# A minibinder on an ABM domain, swap by swap

The starting design is a 70-residue helical minibinder that lies across the helices and strands of its target, an ABM domain-containing protein from Enterobacterales.

Target sequence: MHSLINVIAYITAKPGHETIVERALKVAEQAVQAEAGCQSYVLTQDIQQPRRYVMLECWSSQDALDTHMQQPPFKTLLAEIDGLAELEVVVTKTLAE

Starting binder: SPEEEREAYIRALIQIMILMLRNPDTPEAMRRIYERVERENPGASPAIVAQAMKVAREMNIRNRAPDENQ

In silico complex, binder last:
């Protein structure tokens, strides 16, 4: 049995691109909910840095995460924000096990 | 066309991200990823693949697969 895979994706919109980036992230948030292996996919915003968004994700397996990255919601998101935001990705395993 | 080049760039970038998540952050693994992506994306020029690699590395994808000593 594989551990759940957590993803913390930091998306920082460049100045002037906040609205476009936020809209793209909200579309992805809604579309991803139905994907196989998606345990959670929640868009949040840094309280102290309004241009910094954080997608809090949980996937049932690495394979589920890989599949997600090849699905249209993620492809569309990446295409829309590339050049308009900077992305940093941290992947963790839940330590409770 | 510029549209085809952008699609090729995004496709390469996604493949690189997936491979980086499954491989250690070593020069050998990065070379294998580059070579595989270039081979599997013939519509992407070497410059496009190199740019996608640069952008993916700037994402600081953390907690990649551990090195061979784990």
């Amino acid at each position: 049995m594989h551990s759940l895979i957590n993803v913390i994706a930091y998306i920082t919109a460049k100045p002037g691109h906040e609205t476009i980036v936020e809209r793209a992230l909200k579309v992805a948030e809604q579309a991803v909910q139905a994907e196989a292996g998606c345990q959670s996919y929640v868009l949040t915003q840094d309280i102290q840095q309004p241009r910094r968004y954080v997608m809090l994700e949980c996937w049932s397996s690495q394979d589920a995460l890989d599949t997600h990255m090849q699905q249209p919601p993620f492809k569309t998101l990446l295409a829309e924000i590339d050049g308009l935001a900077e992305l940093e990705v941290v992947v963790t395993k839940t330590l409770a096990e | 066309s510029p549209e085809e080049e952008r699609e090729a760039y995004i496709r390469a970038l996604i493949q690189i991200m997936i491979l980086m998540l499954r491989n250690p952050d070593t020069p050998e693994a990065m070379r294998r990823i580059y070579e595989r992506v270039e081979r599997e994306n013939p519509g992407a020029s070497p410059a496009i693949v190199a740019q996608a690699m640069k952008v993916a590395r700037e994402m600081n994808i953390r907690n990649r697969a551990p090195d061979e000593n784990q």

The binder's first helix supplies most of the interface. Its Ile10, Leu13, Ile14, Met17, Ile18 and Leu21 cover a largely hydrophobic target surface around Met69, Phe74 and Leu78, while its Arg6 and Arg22 pair with target aspartates at either end. Binder Met59, in the third helix, and Arg62, in the following loop, form backbone hydrogen bonds with a target strand.

Every structure and outcome here is a computer prediction, and none is a laboratory measurement. Each mutant carries swaps in the binder and is compared with the baseline, the best design up to that point.

## The first helix and the target strand

With L21S, predicted affinity falls sharply. Binder Leu21 rests against target Met69 and Val91, and with serine there the binder has no reliable placement. A small polar side chain is probably a poor cover for this greasy patch.

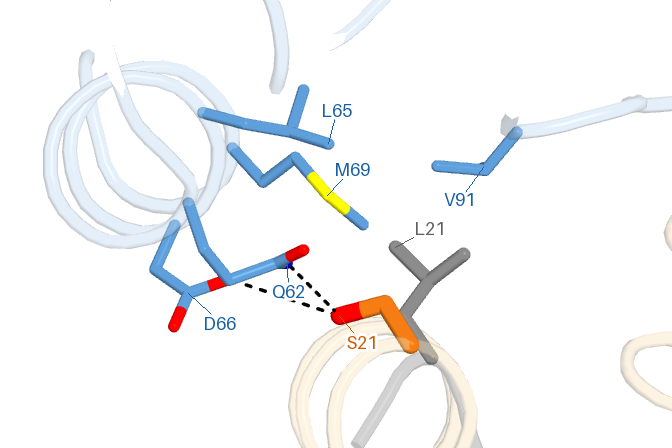
L21S near target Met69 and Val91, with the old side chain in gray, the new in orange and target residues in blue. These views use one predicted model apiece and draw its polar contacts as dashes; the description keeps to bonds found in a majority of the models.

V55H, in the third helix, lowers predicted affinity. The valine has no lasting contact with the target, whereas histidine grazes target Asp82, and binder Tyr9 loses its hydrogen bond and packing with that aspartate. The larger ring may be crowding out a useful neighbor.

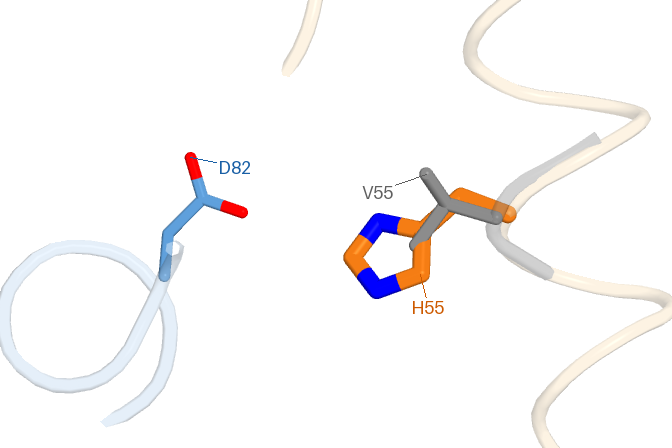
V55H beside target Asp82.

Pairing R22S with I61V brings a steep fall in predicted affinity. Binder Arg22 normally forms salt bridges with target Asp63 and Asp66, while the loop's Ile61 only brushes target Val89. The mutant has no dependable pose. Lost charge pairing is the likelier cause, though the swaps are not tested separately.

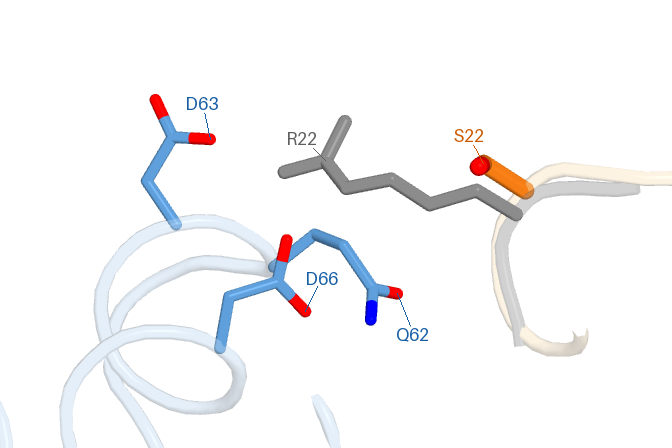
R22S, laid onto the earlier pose, with target Gln62, Asp63 and Asp66.

R6K, early in the first helix, raises predicted affinity and becomes the baseline. Lysine keeps the hydrogen bond to the backbone of target Ala79 and adds packing against that residue, but gives up the salt bridge to target Asp82. A close fit may matter more here than the ion pair.

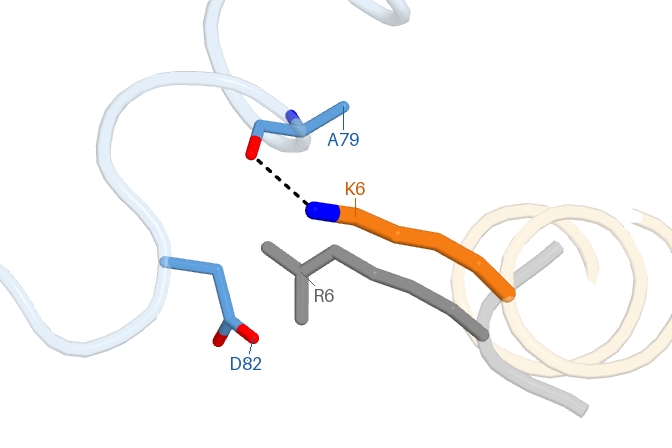
R6K with target Ala79 and Asp82.

For M59F with N63M, predicted affinity falls a long way. Phenylalanine still leans on target Leu87 but lacks methionine's backbone hydrogen bond to target Val89, and binder position 63 loses its faint contact with target Val91. The rigid ring may hold the backbone away from the strand, though either swap could contribute.

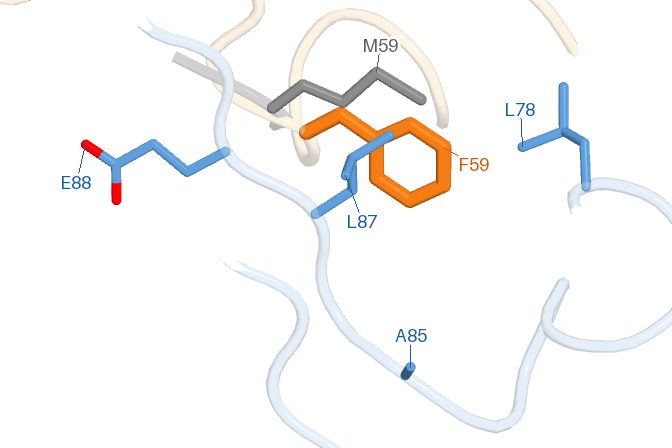
M59F among target Leu78, Leu87 and Glu88.

## Around target Met69 and Phe74

The mutant carrying I14W and R22Q shows a large drop in predicted affinity. Binder Ile14 nestles among target Met69, Phe74, Lys75 and Leu78, where tryptophan is plausibly too bulky. Neutral glutamine also cannot replace binder Arg22's salt bridges. Either problem could explain why no convincing pose emerges.

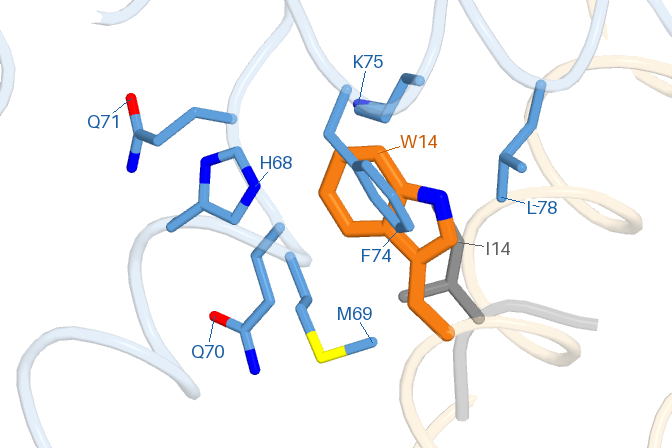
I14W amid target Met69, Phe74, Lys75 and Leu78.

L21M and N63G together lift predicted affinity, and both are carried forward. Methionine meets target Met69 and Val91 just as leucine does, and glycine drops the loop's light touch on Val91. Binder Arg62 even loses its backbone bond to target Val89 and its packing on Val90. Flexible methionine might fit more comfortably, but the contacts do not explain the gain.

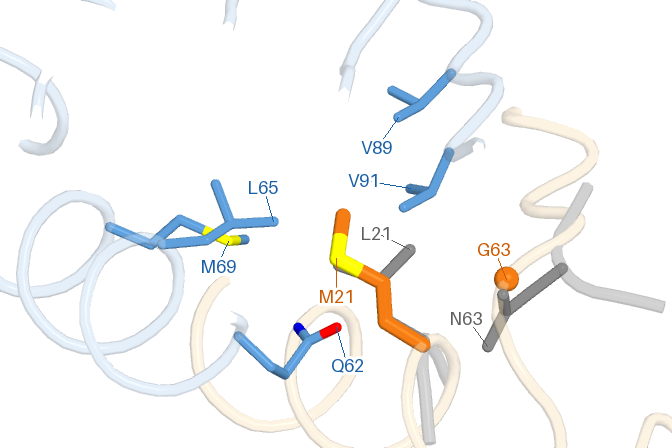
L21M and N63G with target Met69, Val89 and Val91.

With I14V and E58A, predicted affinity rises, making this mutant the baseline. Valine stays against target Met69, Phe74 and Lys75 while trading Leu78 for Gln70. In the third helix, alanine skims target Leu87 as the glutamate did. A smaller hydrophobe, the removal of a charge, or both could be responsible.

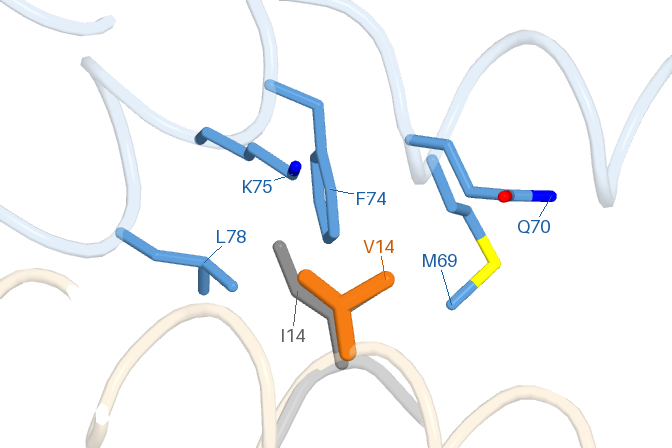
I14V with target Met69, Gln70, Phe74, Lys75 and Leu78.

V14I plus M21L restores two starting residues, and predicted affinity falls. Isoleucine reaches target Leu78 again in place of Gln70, and leucine keeps methionine's partners. Nearby, binder Ile10 loses target Lys75 and binder Leu13 loses target Leu78, so the helix may sit less snugly.

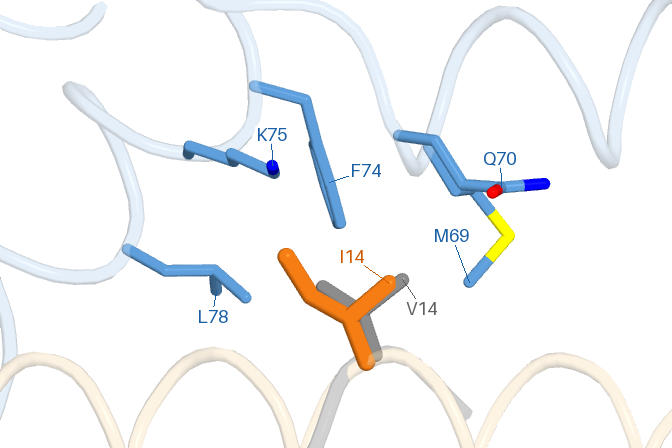
V14I between target Gln70 and Leu78.

When V14I comes with V55A, predicted affinity holds about level, and the baseline stays. Isoleucine makes the same trade, and position 55 remains without a steady partner. Binder Arg62 gains a salt bridge to target Glu88, while binder Tyr9 and Ile10 lose packing on target Asp82 and Lys75, respectively. This hints that M21L drove the previous fall, although V55A could be compensating here.

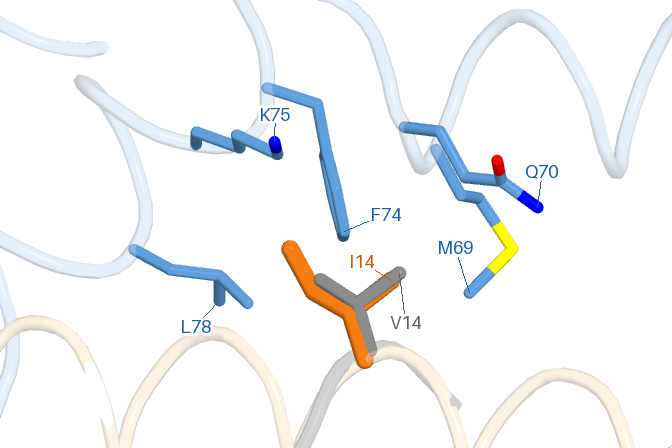
V14I facing target Met69, Phe74 and Lys75.

Combining I18L with N60D sends predicted affinity far down. Binder Ile18 lies against target Asp66, Met69 and Gln70, but the pose moves and leucine ends up on target Leu87. Binder Leu13 and Val14 lose contacts too. In the loop, aspartate gives up asparagine's contact with target Glu88, perhaps through charge repulsion.

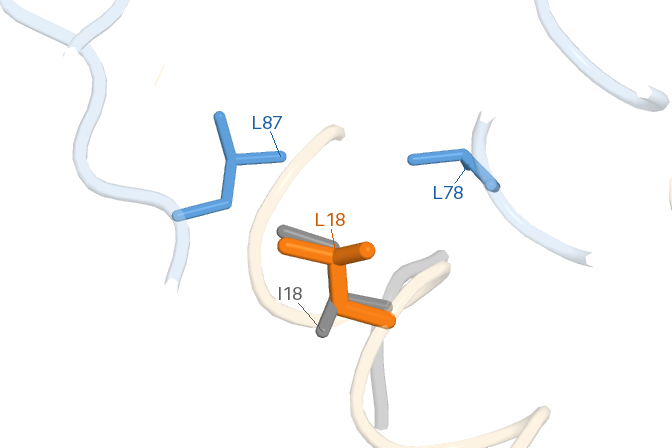
I18L near target Leu78 and Leu87, with the old binder laid onto the new pose.

M17V with M59I lowers predicted affinity greatly. Binder Met17 spans target Met69 and Phe74, whereas the shorter valine hardly reaches Met69. Isoleucine at 59 contacts target Leu87 and Val89, but without the backbone hydrogen bond. Both sites may prefer a long, unbranched side chain.

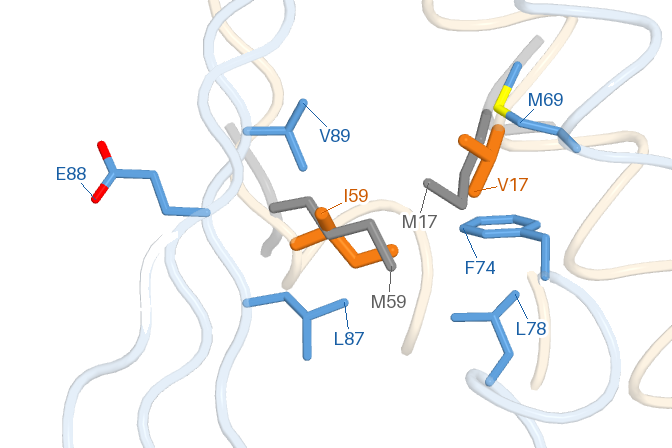
M59I and M17V with target Met69, Phe74, Leu87 and Val89.

For M17V alongside M21W, the fall in predicted affinity is also large. Valine again comes up short, while tryptophan keeps target Val91, leaves Met69 for Ile5, Gln62 and Leu65, and hydrogen-bonds to Gln62. These new contacts apparently cannot offset poorer coverage of target Met69. M17V is a shared suspect in these two mutants, but is never tested alone.

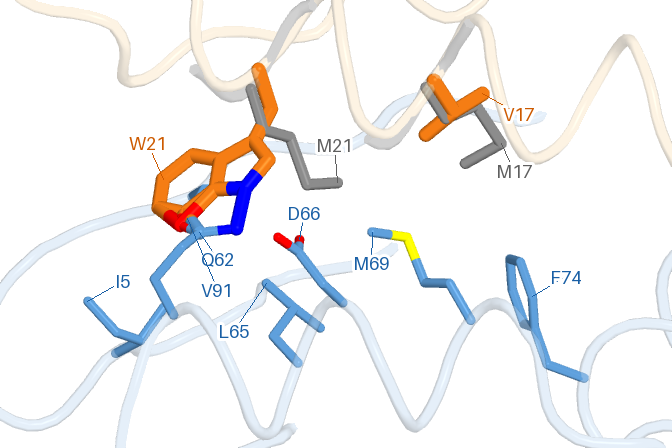
M21W and M17V with target Ile5, Gln62, Leu65, Met69 and Phe74.

## The strand around target Glu88

The loop swaps N60K and R64H leave predicted affinity essentially unchanged and are not kept. Lysine lies against target Glu88 as asparagine does, without forming a salt bridge. Neither residue at binder position 64 engages the target consistently.

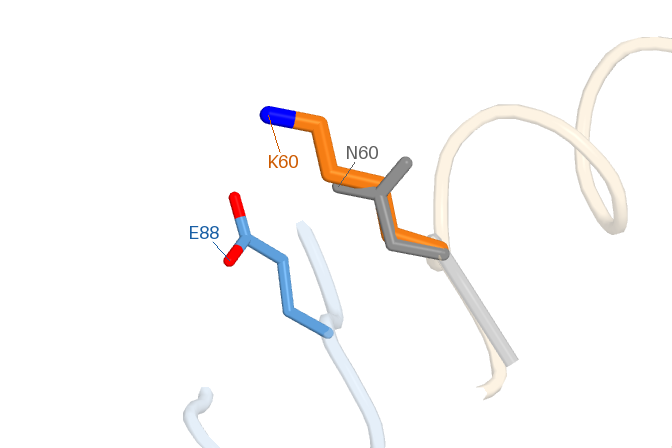
N60K next to target Glu88.

With M59R and N60H, predicted affinity plunges. In the baseline, these positions sit on target Leu87 and Glu88 and bond to the backbone of Val89, but the mutant cannot be placed with any certainty. Putting a charged arginine against leucine is a plausible cause, though histidine may share the blame.

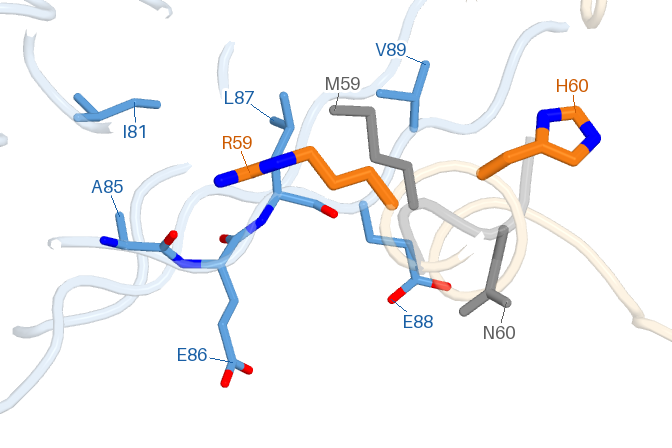
M59R and N60H, laid onto the earlier pose, with target Leu87, Glu88 and Val89.

## The first helix and its charged neighbors

L13P together with R22P cuts predicted affinity severely. The swaps remove the leucine that covers target Leu78 and the arginine that pairs with target Asp63 and Asp66, and no trustworthy pose remains. Proline also lacks the backbone hydrogen that helices rely on, so the helix itself may suffer.

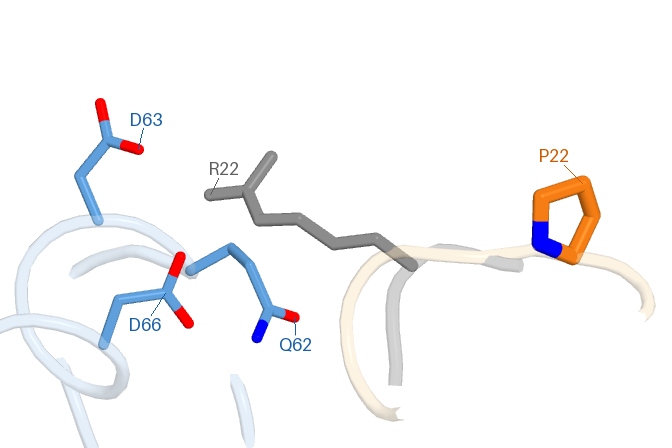
R22P, laid onto the earlier pose, near target Gln62, Asp63 and Asp66.

Under the single swap I18R, predicted affinity falls. Arginine keeps isoleucine's partners and adds a salt bridge to target Asp66. However, binder Arg22 loses its own bridge to Asp66 and its contact with target Gln62, and binder Val14 parts from target Gln70. The arginines seem to compete for the same aspartate.

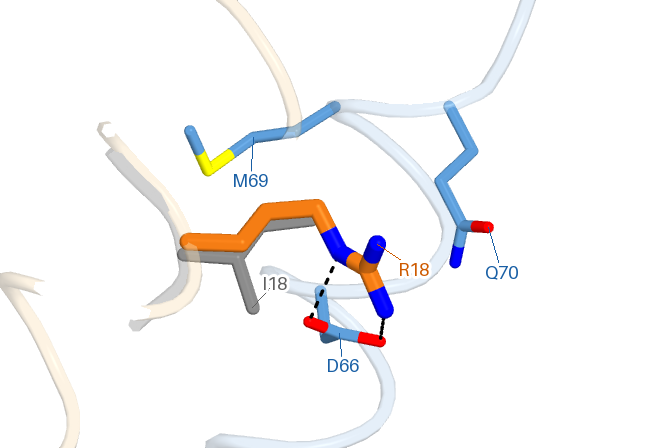
I18R with target Asp66, Met69 and Gln70.

R11D with A65N raises predicted affinity, and both swaps join the baseline. Binder Arg11 has no stable target partner, but aspartate forms a salt bridge with target Lys75. Loop position 65 makes no steady contact before or after. The charge reversal is therefore the more natural explanation, although no mutant isolates it.

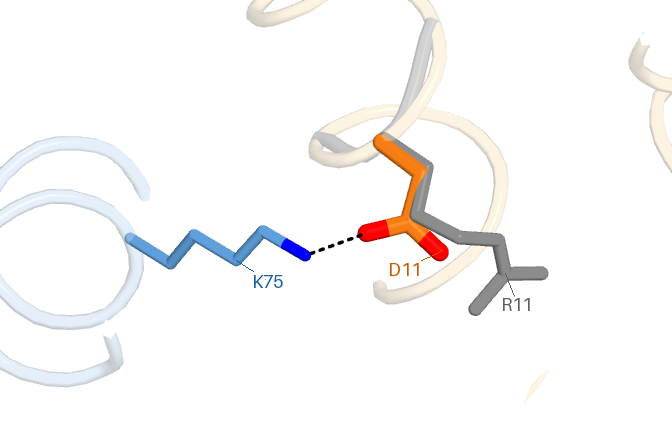
R11D beside target Lys75.

V14E and M59V produce a major fall in predicted affinity. Glutamate abandons valine's contacts with target Met69, Gln70 and Phe74 and touches only Lys75, probably because a charge is unwelcome in the hydrophobic center. Valine at 59 lies along the target strand but loses the backbone bond to Val89. New strand contacts from binder Asn60 and Arg62 do not appear to compensate.

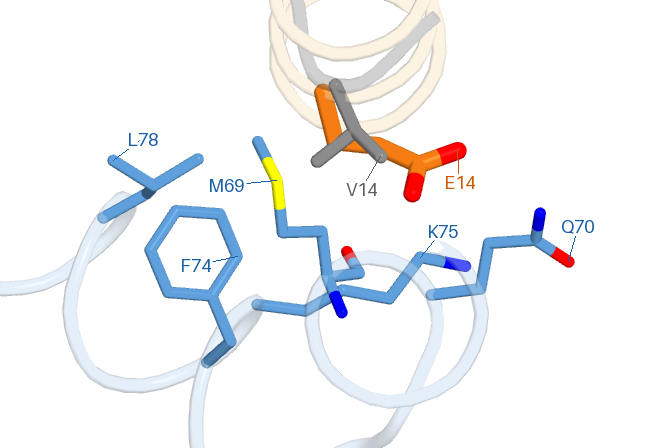
V14E with target Met69, Gln70, Phe74 and Lys75.

## The whole interface

The best design overall is the baseline reached with R11D and A65N, which also carries R6K, I14V, L21M, E58A and N63G. Its predicted affinity is far above that of the start, and its interface is modelled with confidence.

Final binder: SPEEEKEAYIDALVQIMILMMRNPDTPEAMRRIYERVERENPGASPAIVAQAMKVARAMNIRGRNPDENQ

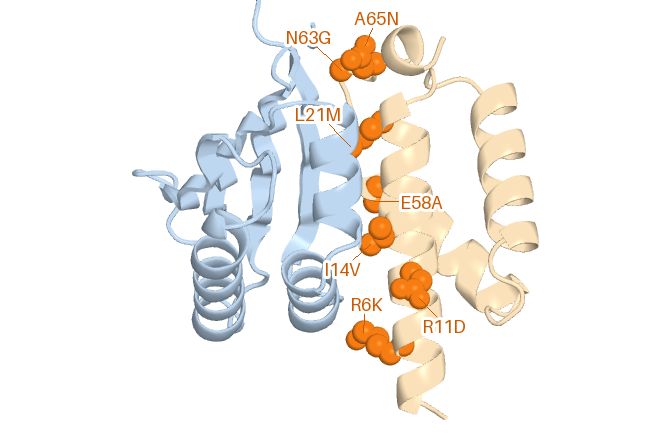
The final complex, with the target in pale blue, the binder in pale orange and side chains that differ from the start as orange spheres.

The predictions favor a helix that covers target Met69, Phe74 and Leu78 with moderately sized hydrophobic side chains: binder Ile10, Leu13, Met17 and Ile18, valine or isoleucine at 14, and probably methionine over leucine at 21. Around that center they favor polar residues with partners of their own. Binder Lys6 bonds to target Ala79, Tyr9 to target Asp82, Asp11 to target Lys75, and Arg22 to target Asp63 and Asp66.

At the strand, they favor binder Met59 against target Leu87, with backbone hydrogen bonds from binder Met59 and Arg62. Every mutant replacing Met59 loses its bond or the whole pose, though each carries a second swap. Binder positions 64 and 65 appear more forgiving.

The changes to avoid, as far as the predictions and the often paired swaps allow a judgment, are tryptophan, charges or small polar groups in the hydrophobic center, a shortened side chain at 17, and proline in the first helix. Losing Arg22 also looks costly, as does a new contact that displaces a neighbor's existing one.